Designing a minibinder against a Vairimorpha necatrix homeobox protein

The target is a homeobox domain-containing protein from Vairimorpha necatrix, and the sequence used may be just one domain of it: MNNFLDDNTLAEALFGLIKLKKENKRYKPRSYTQVKEYVLFHTYERVQWPSLNLVEDLSVLLDLNINSIKWWFQKKRRNMTPEERKNKNCDDVDRKYLLYLYKWANVLNSEKK

The site centres on a target helix that includes Leu10, Leu14, Leu17, Leu20 and Lys21. Loops flank it, with Phe4 and Leu5 at one end and Asn24 to Arg26 at the other, while Lys96, Leu99, Tyr100 and Lys103 lie on another helix. All structures and binding effects here are computed by a model and are not experimental findings.

The binder has 63 residues, largely in two helices, and begins without a reliably modelled position on the target. Its starting sequence is: MTEKERMRREFLYYAEKAREVLGAYFKKLERGEMSDEQIDDYIFLSNLLSSLTREFKEKGYLN

The predicted pose of the binder on its target:
């Protein structure tokens, strides 16, 4: 089964449509939402120093500018415990995992409606 | 190009990509070959495409 090719097309479609949906609504979130916090927190659990590509993908999904995301990670790292510093991870997170987090956050949020 | 025309053009492109994925997933569904993750992806993409299509129709972006 060739899931890798389907996953790339799925990611392209989802990121594109999510981008357009956010532009179409013209939302300007004044604070973090549960969805943004969920995605950022679980991304941080895997990668404490995100690549520019990862930050750019987060920017699209969360409708936050790149600098706001960089600052969020920097602030989070400032509060690292000694145990967390020993286990720091600079690996990347692929788009499939980000979309998974985004879907779960939206499911949890829609249950409140 | 206007912002409205850009958004319409991008929507048509990404909607086409979405329909390609949904078509492929539907064939897998008919054969019982989809994982739970793929079913979730199918539902999420289908709902997103439908929601955005409705919004663009309401704004007159799609004639």

Each step mutates the best design so far, and every mutation is in the binder.

Step 1 combines Glu33Val, Glu37Trp and Leu52Tyr. Versus the starting design, it is predicted to bind worse. Acidic side chains in a loop and the second helix become hydrophobic, and a leucine in that helix becomes aromatic. Neither design docks convincingly, so contacts offer no explanation, and the start is kept.

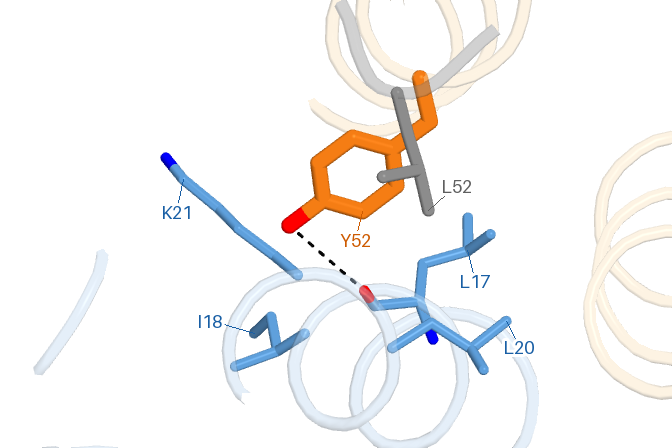
Leu52Tyr is shown near target Leu17, Ile18, Leu20 and Lys21, with the old side chain gray, the new one orange and target residues blue. Only one of the repeated predictions is pictured each time, with dashes for its possible hydrogen bonds; the text follows the consensus of the predictions, so the two can differ.

Step 2 is Glu55Leu, in the second helix. With the best design so far as reference, the prediction is better binding. The binder now takes up a definite position, though Leu55 only grazes target Asn24. Leucine favors helices and is easier to remove from water than glutamate, which may help this end settle. The mutation is kept.

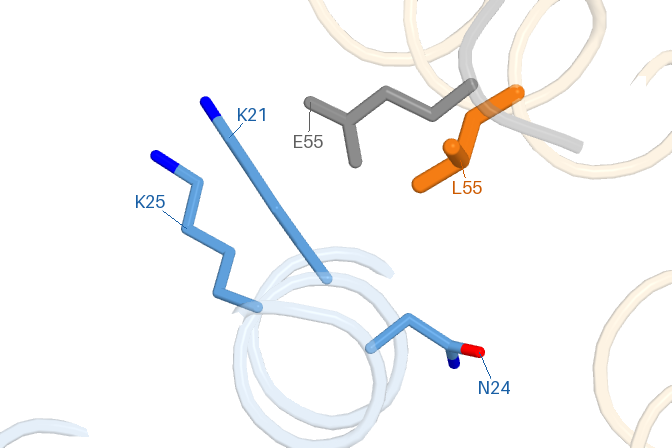
Glu55Leu is shown with target Lys21, Asn24 and Lys25.

In step 3, Phe11Tyr, Val21Met and Leu48Gln together appear to improve predicted binding. In the first helix, Met21 keeps valine's contacts with target Thr9 and Leu10 and also reaches Leu5. In the second, Gln48 still lies against target Leu17, adds Leu14 and hydrogen bonds to Lys21. Tyr11 merely brushes target Leu20, whereas phenylalanine rested on both Leu17 and Leu20.

Elsewhere, binder Lys17 and Asp41 gain salt bridges to target Glu12 and Lys96 respectively, and binder Leu55 meets Lys21, while binder Arg6 and Met7 lose touch with Glu23. Longer reach and new polar pairings plausibly help, but no one mutation can be credited. All three are carried forward.

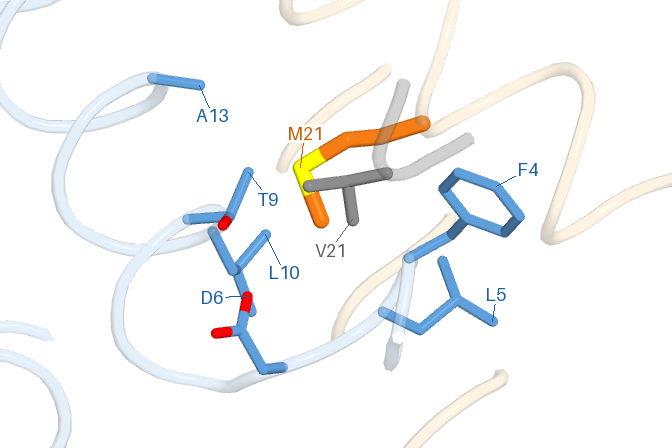
Val21Met is shown with target Phe4, Leu5, Thr9 and Leu10.

Step 4 is Phe56Tyr, in the second helix. Versus the best design so far, it is expected to bind worse. Phenylalanine rests against target Asn24, while tyrosine loses that contact and only skims Leu20. The added hydroxyl may be awkward to accommodate here, and Phe56 stays.

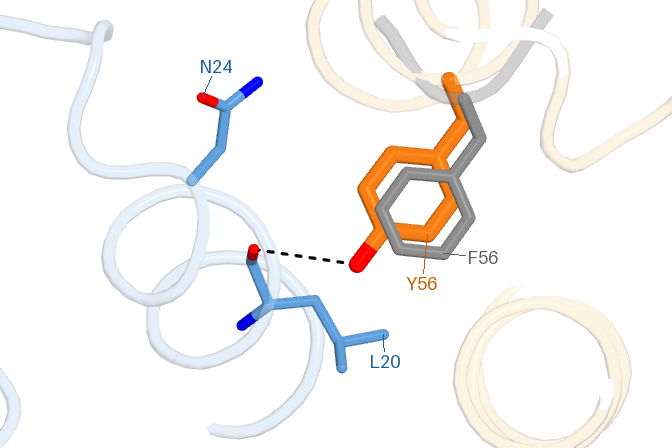
Phe56Tyr is shown with target Leu20 and Asn24.

Step 5 combines Met7Glu, Leu45Tyr and Lys59Glu. Against the same reference, the prediction is far worse binding, with no dependable placement. Before the change, binder Met7 contacts target Leu20, Leu45 sits on Leu10 and Leu14, and Lys59 hydrogen bonds to the Asn24 backbone. A charge or a bulky ring against those leucines could be costly, but the causes cannot be separated. The set is dropped.

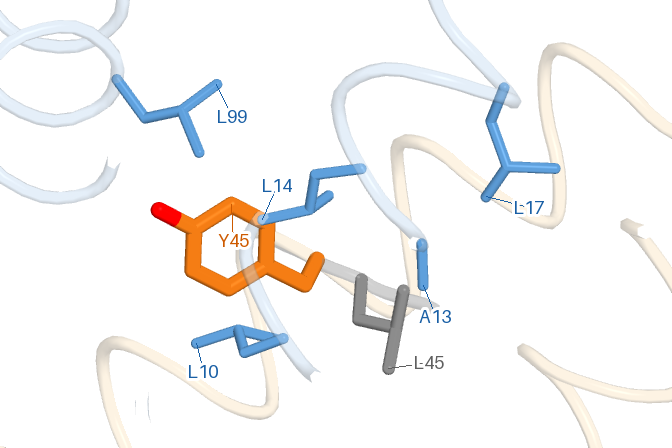
Leu45Tyr is laid onto the earlier design's pose, near target Leu10, Ala13, Leu14, Leu17 and Leu99.

In step 6, the reversal Leu55Glu appears to impair predicted binding. Glutamate forms a salt bridge with target Lys25 but gives up leucine's packing on Lys21 and Asn24. Binder Tyr61 also loses its hydrogen bond to Asn24, although binder Met7 gains contact with Glu23 and Asn24. An exposed salt bridge competes with water and is probably worth less than the lost packing. Leu55 stays.

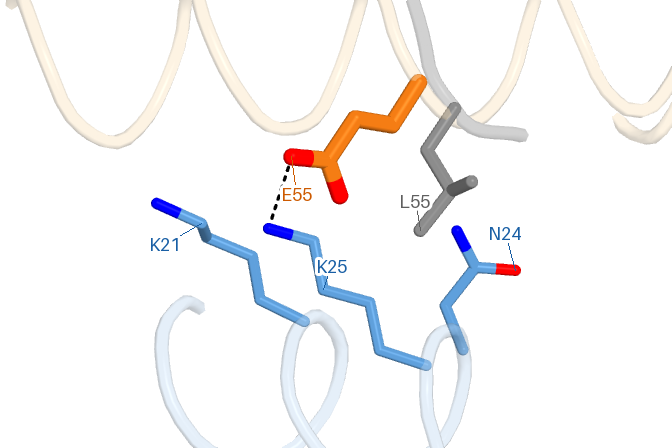
Leu55Glu is shown with target Lys21, Asn24 and Lys25.

Step 7 pairs Glu37Arg with Leu52Phe. Versus the best design so far, it is predicted to bind far worse, and its position becomes uncertain. Binder Glu37 had a salt bridge with target Lys96, which arginine would repel. Binder Leu52 lay among target Leu17, Leu20 and Lys21, where a rigid ring may not fit. Either could be responsible, and neither is kept.

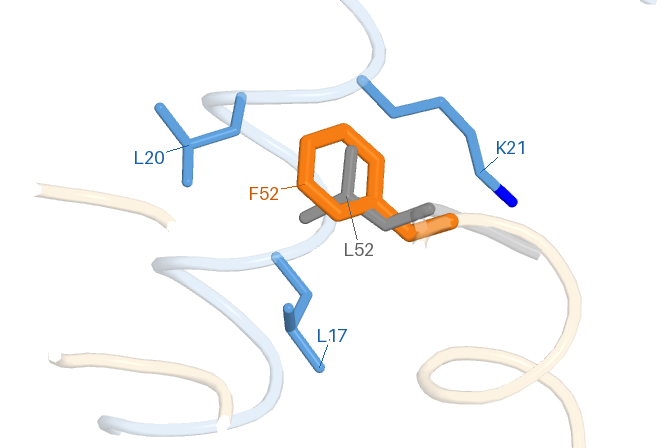
Leu52Phe is shown with target Leu17, Leu20 and Lys21.

Step 8 makes Glu10Arg, Lys17Leu and Met21Val, all in the first helix. With the best design so far as reference, predicted binding is about equivalent. Binder Arg10 turns a repulsion from target Glu23 into a salt bridge, but comes close to the like-charged Lys19. Binder Leu17 trades the Glu12 salt bridge for broader packing on target Phe4, Thr9, Glu12 and Ala13. Binder Val21 touches Phe4 in place of Leu5, Thr9 and Leu10. Gains and losses may cancel, and the set is not adopted.

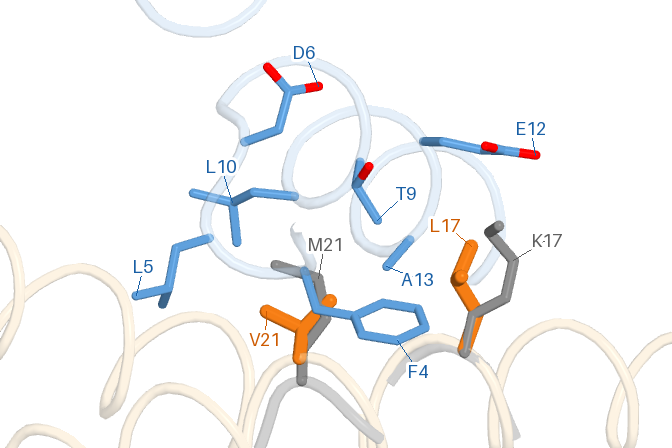
Met21Val and Lys17Leu are shown with target Phe4, Leu5, Thr9, Leu10, Glu12 and Ala13.

In step 9, Ser46Ala and Asn47Glu appear to improve predicted binding. Neither position, both in the second helix, holds a lasting target contact before or after, so contacts do not explain the gain. Alanine and glutamate generally favor helices more than serine and asparagine do, which is one possible reason. Both are kept.

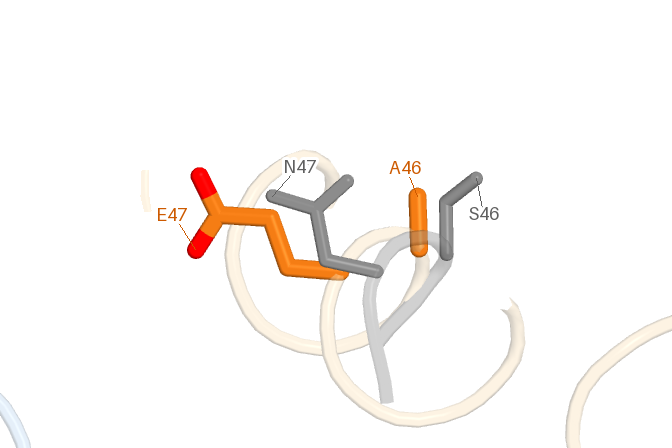
Asn47Glu and Ser46Ala are shown, with no target residue near enough to draw.

Step 10 tries Phe56Tyr on this updated design. Versus the best design so far, it is predicted to bind worse. This time tyrosine keeps the contact with target Asn24 and adds a hydrogen bond to it, while binder Asp41 loses one to target Tyr100. A local gain can evidently come with a distant loss, and Phe56 stays.

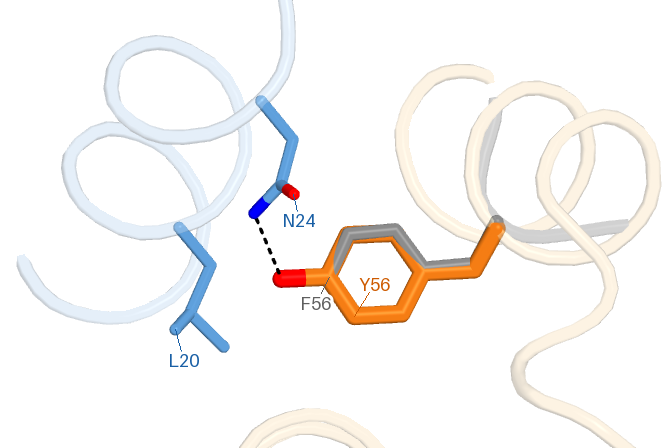
Phe56Tyr is shown beside target Leu20 and Asn24.

Step 11 combines Glu20Ile, Met21Phe and Leu49Arg. Against the same reference, the prediction is far worse binding, and the binder no longer settles in one place. Binder Glu20 only grazed target Phe4, but Met21 lay on Leu5, Thr9 and Leu10, and Leu49 on Leu17. A stiff ring replacing methionine and a charge facing leucine are both plausible causes. All three are discarded.

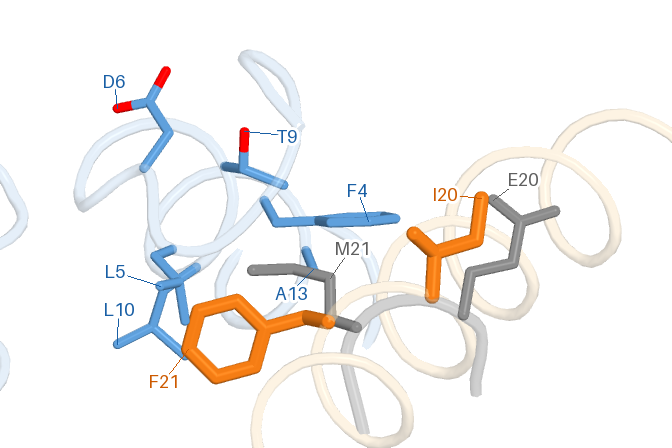
Met21Phe and Glu20Ile are shown with target Phe4, Leu5, Thr9 and Leu10.

In step 12, Tyr11Leu and Leu55Phe appear to impair predicted binding severely, leaving no trustworthy docking. Binder Tyr11 had little contact with target Leu20, while Leu55 rested on Lys21 and Asn24. Phenylalanine may be too bulky there, though the loss of tyrosine could also matter. Neither is kept.

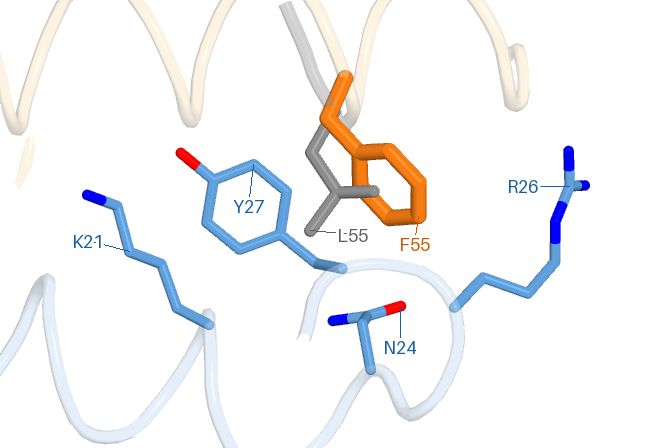
Leu55Phe is shown with target Lys21, Asn24, Arg26 and Tyr27.

Step 13 is Glu20Lys, in the first helix. Versus the best design so far, it is predicted to bind better. Glutamate hardly reaches target Phe4, whereas lysine lies against it. A longer hydrocarbon stem ending in a positive charge suits an aromatic ring, which may explain the gain. Lys20 is carried forward.

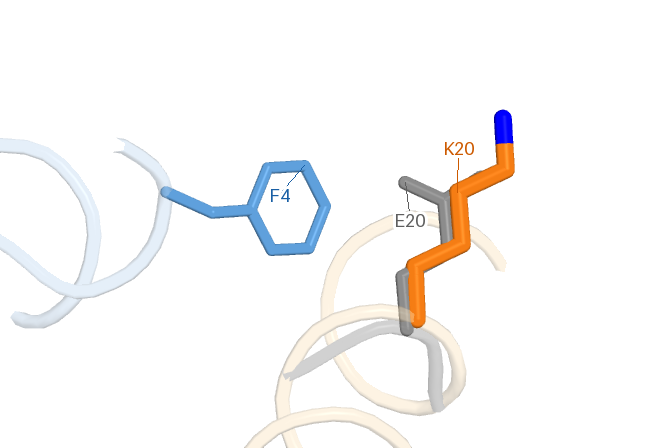
Glu20Lys is shown with target Phe4.

Step 14 is Met21Leu. With the best design so far as reference, the prediction is worse binding. Leucine keeps target Leu5 and Thr9 and adds Phe4, but loses Leu10. Binder Asp41 also loses a backbone hydrogen bond with target Tyr100, although it and binder Glu37 move clear of the like-charged Asp7. Methionine's unbranched reach seems to fit better, and it stays.

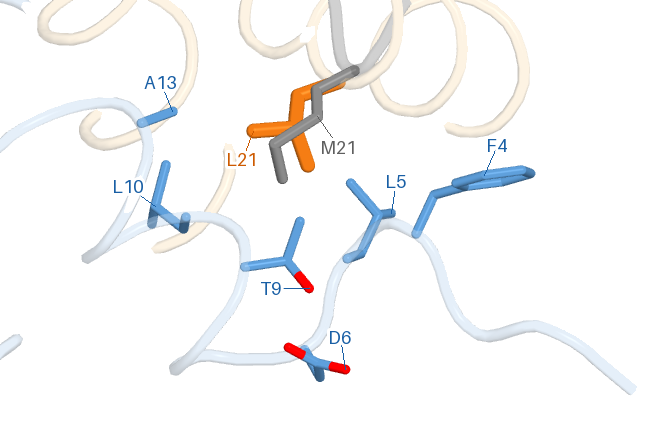
Met21Leu is shown with target Phe4, Leu5, Thr9 and Leu10.

In step 15, Ser50Ala, Leu52Ile and Phe56Tyr appear to weaken predicted binding greatly. Binder position 50 has no lasting contact either way, and Tyr56 still meets target Asn24. Ile52 keeps target Leu20 and Lys21 but loses Leu17. Binder Tyr14 replaces Met7 on Leu20, and binder Phe44 and Asp41 lose contacts with target Tyr100. Isoleucine, branching close to the backbone, may shift the helix, but tyrosine at 56 is already unfavorable alone. The set is dropped.

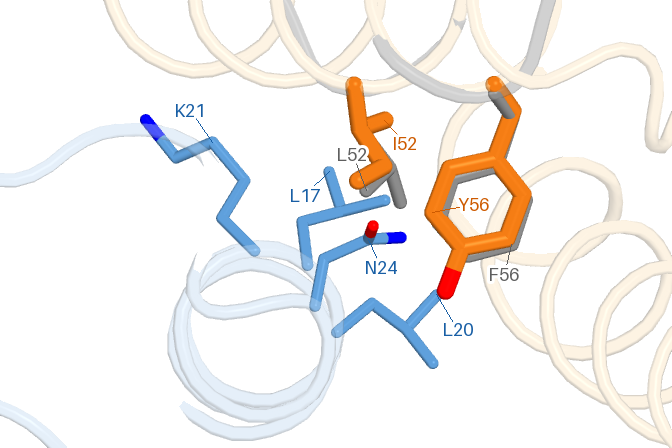
Leu52Ile and Phe56Tyr are shown with target Leu17, Leu20, Lys21 and Asn24.

Step 16 combines Lys20Arg, Glu47Asn and Lys59Glu. Versus the best design so far, it is predicted to bind better. Binder Arg20 stays on target Phe4. Glu59 gives up the backbone hydrogen bond to target Asn24 but turns repulsion from Arg26 into a salt bridge. Asn47 forfeits a salt bridge to target Lys103 that Glu47 makes in the reference model.

Elsewhere, binder Arg6 pairs with target Glu23 and binder Met21 reaches Phe4, while binder Gln48 loses its hydrogen bond to Lys21 and Phe56 leaves Asn24. The charge reversal at 59 is an appealing explanation, but it is not isolated, and it also appeared in step 5 with different partners. All three are kept.

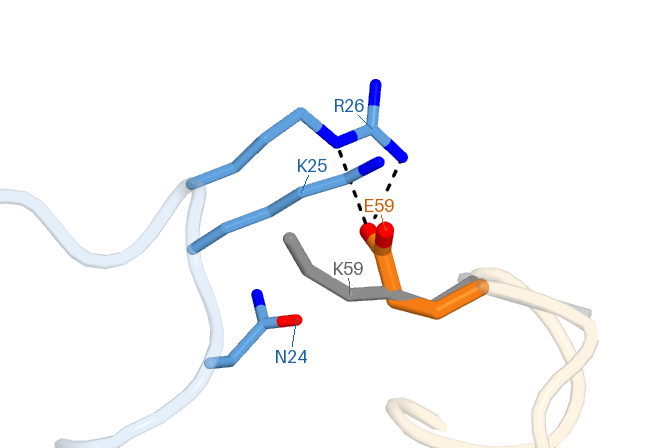
Lys59Glu is shown with target Asn24, Lys25 and Arg26.

This is the best design overall, predicted to bind far better than the start and with a confidently modelled interface. It carries Phe11Tyr, Glu20Arg, Val21Met, Ser46Ala, Leu48Gln, Glu55Leu and Lys59Glu: MTEKERMRREYLYYAEKARRMLGAYFKKLERGEMSDEQIDDYIFLANQLSSLTRLFKEEGYLN

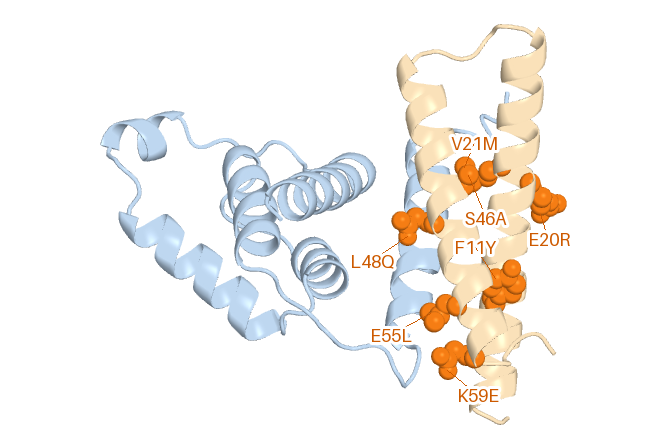
The final complex is shown with the target pale blue, the binder pale orange and side chains that differ from the start as orange spheres.

The predictions favor a binder that covers the target's leucines with well-fitted, mostly nonpolar side chains. Binder Leu45, Gln48, Leu49 and Leu52 span target Leu10, Leu14 and Leu17, with Met7 and Phe56 on Leu20 and Phe44 against Leu99 and Tyr100. Near target Phe4 and Leu5, the preference is for flexible methionine at binder position 21 and a long basic residue at 20. At the other end, it is for leucine at 55, against target Lys21 and Asn24.

Around this core, the favored design matches charges: binder Arg6 with target Glu23, Lys17 with Glu12, Glu37 and Asp41 with Lys96, and Glu59 with Arg26. The predictions argue most directly against glutamate at binder position 55, tyrosine at 56 and leucine at 21. They also suggest avoiding aromatic rings at 21, 45, 52 and 55, isoleucine at 52, glutamate at 7 and arginine at 37 or 49, although these were tried only alongside other mutations.